Designing a nanobody against a PIN domain-containing protein

How does a nanobody grip a surface where charged and oily side chains lie close together? Charges are costly to take out of water without a partner, whereas hydrophobic groups favor burial. A largely helical site on a PIN domain-containing protein from Thermoplasmatales poses this problem.

Target: MEKKYLIDGASLIKIFLIKPDSAIDFIENSCIIESCYSEIGDLISNRCSMEEAEDEKARITSLGDDLIDILKSVEIVPVLWDDFKTMLNIAIYKKLNFKEVSYLWAAKENKLILITDSQRISKAAVELDITAKTVEDI

Starting nanobody: QVQLVETGGGLVQPGGSLRLSCTASGFTLSSASVTWYRQAPGKQRELVAVIRFITGKTNYTDSVRGRFTISRDNTKNMVYLQMNSLKPEDTAVYYCNVSWSSSWGQGTQVTVSS

The predicted pose of the binder on its target:
């Protein structure tokens, strides 16, 4: 079955916070790019390393475990090296970092609706004829 | 809003058993890993048992392994902690929570005294 959404790491975490009952169904209809793994890893590891309370550390660790389980079953769409020059031109022209462009390009190439709370990405998405929505909009 | 309610605590003699229940309003427990914690007087809240939502795998802190069993009943939207062979050191307020929520319920008191 063809997937409908491309979701970034922050939005993947947020959908459980604000739409827990629909989160699994939504994620089953979504893709990620490979960098999403390191985005989530950084969020969890940074939060846990700064935490001293045992109950909060255990909770954050459990959140990381849940996200890892989810990511094992989520389709990864590739960002191909053949597209690198085009992506680099977009990054330079739109003044975006390469991760931001990777989401935009992956969404465009795969005709996916991009789920992100990033204003920078959303603004660029309009200019590139890419549909972008927030977790709140779903 | 996510709300978790713990029930089933009480006073029990050493070697006895209790079954704690965790219910939720505002979401379905099968969509989240559920962890039981406990807080003894003067101590920090600590992990006791977890049931993971995708895999269903369970894990336990060493002091309760083999005595406590966490389980899930999705038809009733409930998670349980079956506590057997209770010891005085199990005396605590028991809480359940989900991985993505920092909000806590009132807990349920378990007292094991001879």
């Amino acid at each position: 079955m063809e997937k409908k959404y491309l979701i970034d790491g922050a939005s993947l975490i947020k959908i459980f916070l604000i739409k827990p009952d629909s989160a699994i169904d939504f994620i089953e209809n979504s893709c990620i790019i490979e960098s999403c793994y390191s985005e989530i890893g950084d969020l969890i590891s940074n939060r846990c390393s700064m935490e001293e309370a045992e109950d909060e550390k255990a909770r954050i660790t459990s959140l990381g475990d849940d996200l890892i389980d989810i990511l094992k079953s989520v389709e990864i769409v590739p960002v191909l090296w053949d597209d690198f020059k085009t992506m680099l031109n977009i990054a330079i022209y739109k003044k975006l970092n390469f991760k931001e462009v990777s989401y935009l390009w992956a969404a465009k190439e795969n005709k996916l609706i991009l789920i992100t709370d990033s204003q920078r990405i959303s603004k660029a998405a309009v200019e590139l004829d890419i549909t972008a929505k927030t977790v709140e909009d779903i | 809003q996510v709300q978790l309610v713990e029930t089933g605590g009480g006073l029990v003699q050493p070697g006895g058993s209790l079954r704690l229940s965790c219910t939720a309003s505002g979401f379905t427990l099968s969509s989240a890993s559920v962890t039981w914690y406990r807080q003894a007087p003067g101590k920090q809240r600590e992990l006791v048992a977890v049931i993971r939502f995708i895999t269903g795998k369970t894990n336990y802190t060493d002091s309760v392994r083999g005595r406590f069993t966490i389980s899930r009943d999705n038809t009733k939207n409930m998670v349980y902690l079956q506590m057997n062979s209770l010891k005085p050191e199990d005396t605590a307020v028991y809480y359940c929570n989900v991985s993505w929520s920092s909000s806590w319920g009132q807990g349920t008191q378990v007292t094991v005294s001879s």

All structures and changes in binding here come from computation, not experiment. Numbering runs sequentially along each chain, without an antibody scheme. Substitutions are made in the template, the best nanobody so far, whose binding loops are CDR1, CDR2 and CDR3.

1. What does p.Phe53Arg/p.Ser99Trp do? In CDR2, Phe53 rests against target Ile24, Asp66 and Ile70. In CDR3, Ser99 lies against target Ser62 and Leu63, with a hydrogen bond to Asp66 and a backbone hydrogen bond to Arg59. Prediction: The design is far less likely to bind, by the model. No reliable binding position emerges, so contacts cannot show which substitution is responsible.

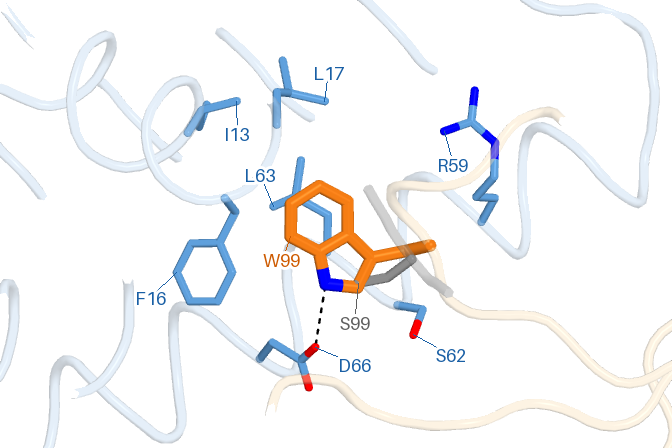
Binder p.Ser99Trp, with the old side chain gray, the new one orange, and target residues including Arg59, Ser62, Leu63 and Asp66 blue. In every panel, a dashed line is a polar contact in that particular model; the discussion ignores those that don't recur across predictions.

2. How does added positive charge fare in p.Thr28Arg/p.Arg52Lys/p.Ser99Arg? Thr28 in CDR1 hydrogen-bonds to target Asp21, Arg52 in CDR2 meets target Asp65 and forms a salt bridge with Asp69, and Ser99 bonds to target Arg59 and Asp66. Prediction: These substitutions are predicted to impair binding greatly, and the complex is too uncertain to interpret. Attraction to nearby acids may be no replacement for well-placed hydrogen bonds.

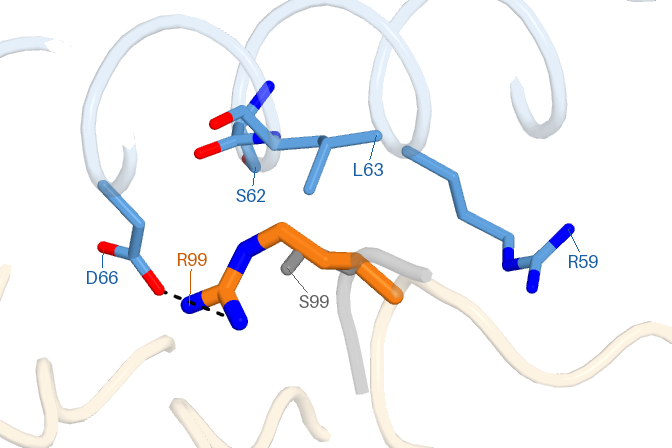
Binder p.Ser99Arg with target Arg59, Ser62, Leu63 and Asp66.

3. What about p.Ile54Leu/p.Ser102Pro? Ile54 in CDR2 sits against target Asp69 and Ile70, while Ser102 in CDR3 grazes target Arg59. Prediction: Modelled binding is about the same, and the template stays. Leu54 keeps both contacts, as might be expected of an isomer, and Pro102 only brushes target Glu56 and Arg59.

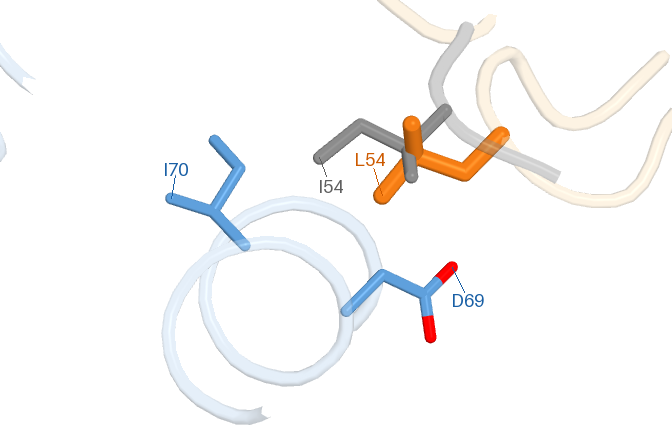
Binder p.Ile54Leu beside target Asp69 and Ile70.

4. What follows from p.Phe27Tyr/p.Ser102Leu? Phe27 in CDR1 leans on target Pro20, and Ser102 just reaches target Arg59. Prediction: This is a poorer predicted binder. Tyr27 adds a hydrogen bond to the backbone of target Phe16, while Leu102 makes little contact. Binder Trp100 trades target Pro20 for Leu63, Leu67 and Ile70, and binder Ser99 loses its bond to target Arg59. That rearrangement may cost more than the new bond returns.

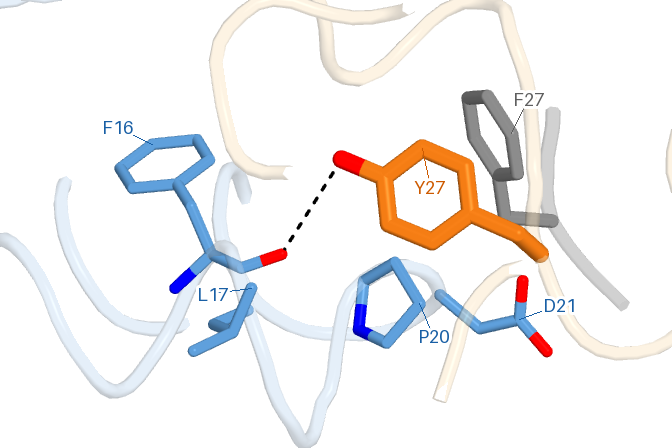
Binder p.Phe27Tyr with target Phe16, Leu17, Pro20 and Asp21.

5. What happens when CDR2 receives p.Phe53Leu/p.Thr55Ser? Phe53 contacts target Ile24, Asp66 and Ile70, and Thr55 skims target Asp69. Prediction: The design is predicted to bind about as well, leaving the template unchanged. Leu53 keeps the same partners, suggesting that the aromatic ring is dispensable, and Ser55 has no lasting contact.

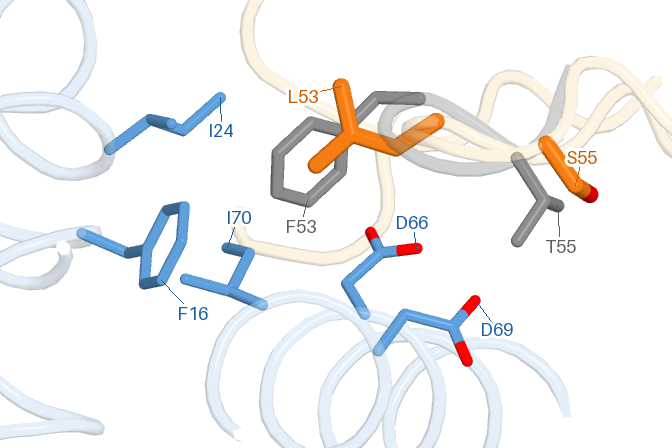
Binder p.Phe53Leu/p.Thr55Ser near target Ile24, Asp66, Asp69 and Ile70.

6. And p.Trp100Phe/p.Ser102Thr in CDR3? Trp100 covers target Phe16, Leu17 and Pro20, while Ser102 grazes target Arg59. Prediction: The pair is predicted to improve binding, and this design becomes the template. Phe100 covers the same residues, and Thr102 brushes target Glu56 and Arg59. The smaller ring may fit more easily, but the contacts do not explain the gain.

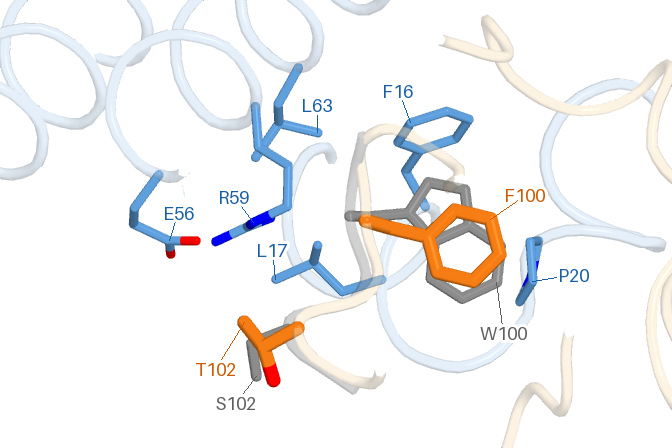
Binder p.Trp100Phe/p.Ser102Thr with target Phe16, Leu17, Pro20, Glu56 and Arg59.

7. How does CDR3 respond to p.Asn97Arg/p.Ser101Arg/p.Thr102Pro? Asn97 has no stable partner across the interface, Ser101 skims target Arg59, and Thr102 skims target Glu56 and Arg59. Prediction: The design is predicted to bind more weakly. Arg97 forms a salt bridge with target Glu56 and bonds to the backbone of Asp55. Both Arg97 and Pro102 press on target Arg59, while Arg101 grazes it and target Leu17. Crowded positive charges may outweigh the new contacts.

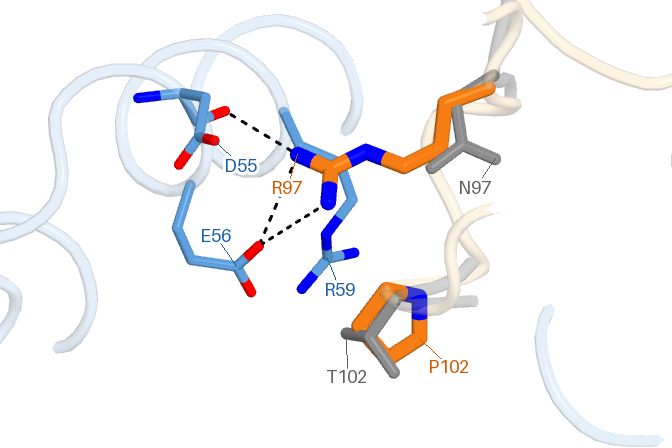
Binder p.Asn97Arg/p.Thr102Pro with target Asp55, Glu56 and Arg59.

8. What should we expect of p.Ser31Trp/p.Val34Ile/p.Thr55Ser? In CDR1, Ser31 lightly touches target Phe16, Pro20 and Asp21, and Val34 makes no consistent contact. Thr55 skims target Asp69. Prediction: The design is predicted to bind far more tightly and becomes the template. Trp31 spreads across target Phe16, Pro20, Ile24, Leu63, Asp66 and Ile70 and hydrogen-bonds to the Pro20 backbone. Binder Phe53 gives up target Ile24 and Asp66, and binder Thr28 loses its backbone bond to target Asp21. Burying the indole ring in this mostly hydrophobic patch is a plausible reason, since Ile34 and Ser55 make little or no contact, but its effect is not isolated.

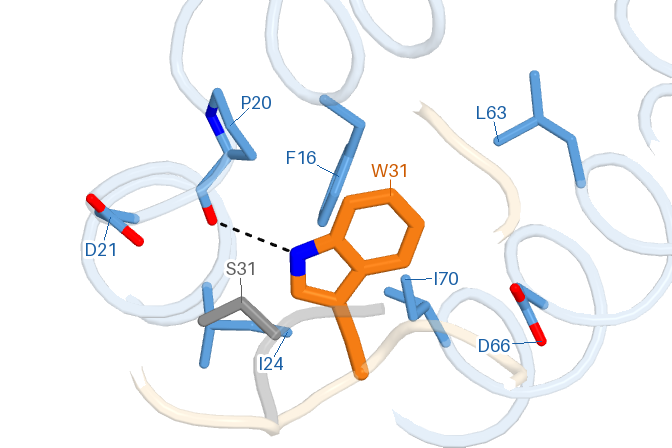
Binder p.Ser31Trp among target Phe16, Pro20, Ile24, Leu63, Asp66 and Ile70.

9. Where does p.Phe27Pro/p.Ser99Tyr lead? Phe27 now only grazes target Asp21, while Ser99 still bonds to target Arg59 and Asp66 beside Ser62 and Leu63. Prediction: This design is predicted to bind worse. Pro27 stays peripheral and Tyr99 keeps both bonds, but binder Trp31 loses target Leu63, Asp66 and its bond to Pro20. Despite contacts gained elsewhere, tyrosine may compete with tryptophan for room.

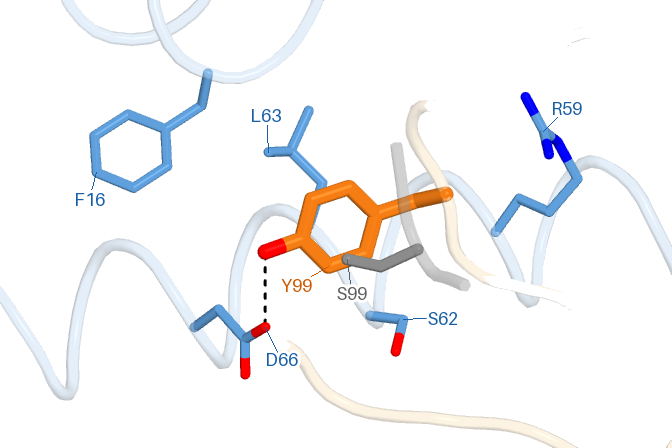
Binder p.Ser99Tyr with target Phe16, Arg59, Ser62, Leu63 and Asp66.

10. What is the effect of p.Ser33Ala/p.Ser101Gly? Ser33 in CDR1 makes side-chain and backbone hydrogen bonds to target Asp66, and Ser101 brushes target Arg59. Prediction: The result is a much poorer predicted binder. Ala33 retains only the backbone bond, Gly101 gains one to target Arg59, and binder Leu47 leaves target Ala58. Depriving the aspartate of a hydroxyl partner is a likely cost, though glycine may also loosen CDR3.

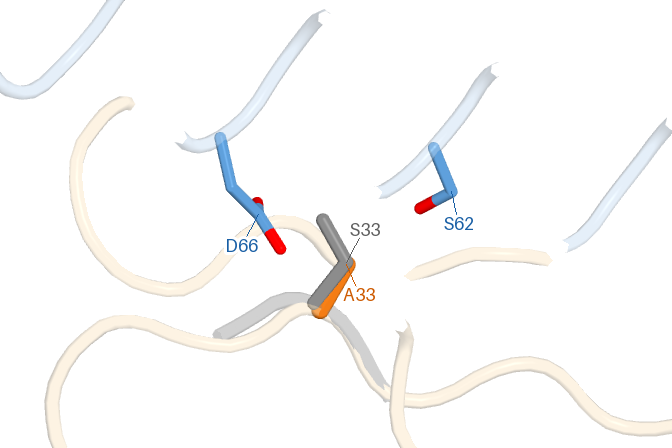
Binder p.Ser33Ala beside target Ser62 and Asp66.

11. How about p.Gly26Lys/p.Phe27Leu/p.Ser99Gln? Gly26 and Phe27 in CDR1 just reach target Asp21, and Ser99 sits among target Arg59, Ser62, Leu63 and Asp66. Prediction: By the model, binding is much less likely, and no dependable complex forms. Every design so far that enlarges binder Ser99 loses ground, suggesting tight space, although each carries other substitutions.

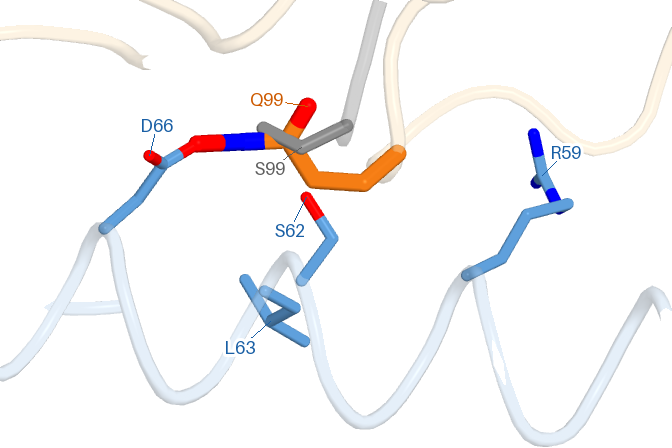
Binder p.Ser99Gln with target Arg59, Ser62, Leu63 and Asp66.

12. What does p.Asn97Arg/p.Thr102Pro do on the current template? Both old residues graze target Arg59, and Thr102 also grazes target Glu56. Prediction: The design is a better predicted binder and becomes the template. Arg97 again pairs with target Glu56 and the Asp55 backbone, and joins Pro102 against target Arg59. In the binder's framework, Trp104 gains packing while Arg45 and Leu47 lose some. The salt bridge may now outweigh repulsion because design 7's Arg101 is absent, but the template also differs.

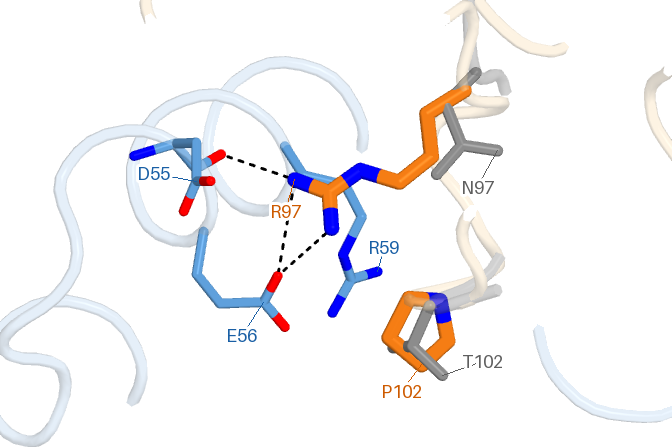
Binder p.Asn97Arg/p.Thr102Pro beside target Asp55, Glu56 and Arg59.

13. What comes of p.Ser55Tyr/p.Arg97Ile? Ser55 skims target Asp69, while Arg97 engages target Asp55, Glu56 and Arg59. Prediction: The pair is predicted to impair binding severely, with no trustworthy placement of the nanobody. Isoleucine cannot form a salt bridge, which may matter, as may tyrosine's bulk.

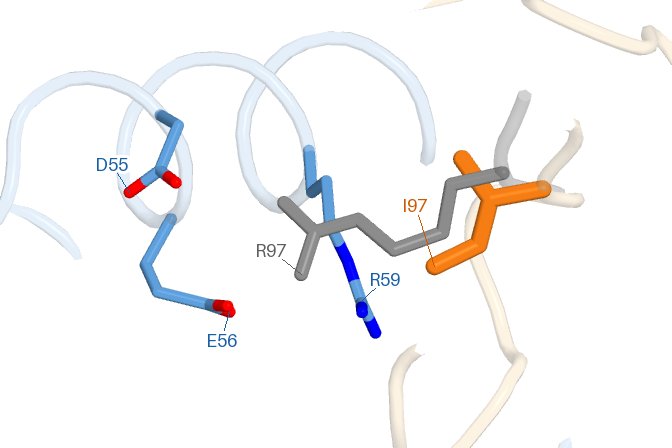
Binder p.Arg97Ile with target Asp55, Glu56 and Arg59.

14. How does p.Thr35Ile/p.Ser101Glu compare? Thr35 in CDR1 lightly touches target Ser62, as Ser101 does target Arg59. Prediction: Computed binding hardly changes, and the template stays. Ile35 settles against target Arg59 and Ser62, and binder Phe27 regains target Pro20, without evident benefit. Glu101 only grazes target Arg59, perhaps too loosely for opposite charges to help.

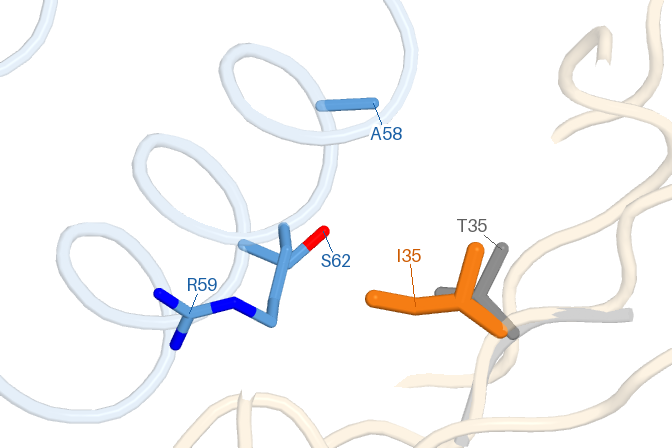
Binder p.Thr35Ile with target Ala58, Arg59 and Ser62.

15. What happens with p.Ile54Leu/p.Arg97Asn? Ile54 rests on target Asp69 and Ile70, and Arg97 meets target Asp55, Glu56 and Arg59. Prediction: The design is predicted to bind more weakly. Leu54 keeps its contacts, but Asn97 merely brushes target Arg59, and binder Pro102 loses its packing there. Since design 3 tolerates Leu54, the lost arginine is the likelier cause.

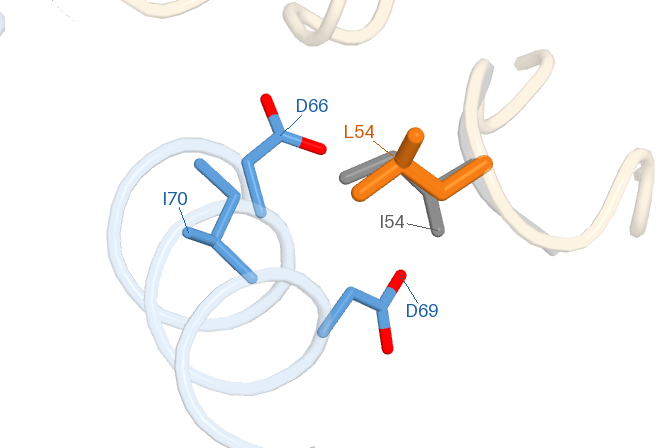
Binder p.Ile54Leu with target Asp66, Asp69 and Ile70.

The best overall is design 12, carrying p.Ser31Trp/p.Val34Ile/p.Thr55Ser/p.Asn97Arg/p.Trp100Phe/p.Ser102Pro. It is predicted to bind far better than the starting nanobody, with a confidently modelled interface.

Final nanobody: QVQLVETGGGLVQPGGSLRLSCTASGFTLSWASITWYRQAPGKQRELVAVIRFISGKTNYTDSVRGRFTISRDNTKNMVYLQMNSLKPEDTAVYYCRVSFSPSWGQGTQVTVSS

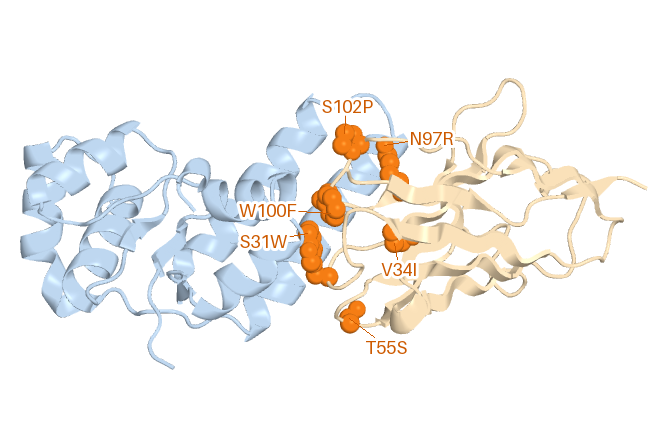
The final complex, with the target pale blue, the binder pale orange and the substituted side chains as orange spheres.

What, then, does this target want? The predictions favor aromatic cover for its hydrophobic patch: binder Trp31 across target Phe16, Pro20, Ile24, Leu63 and Ile70, and binder Phe100 on target Leu17 and Pro20. At binder position 54, either isoleucine or leucine appears to suit target Ile70.

Around that patch, they favor well-placed polar partners: binder Ser33 and Ser99 for target Asp66, Thr28 for target Asp21, Arg52 for target Asp69, and Arg97 for target Glu56. Binder Pro102 rests on target Arg59, and framework Tyr37 and Trp104 meet target Asp55.

They disfavor enlarging binder Ser99, removing the Ser33 hydroxyl, replacing Arg97, and possibly adding another arginine at position 101. Because the substitutions come in groups, each of these preferences remains an inference.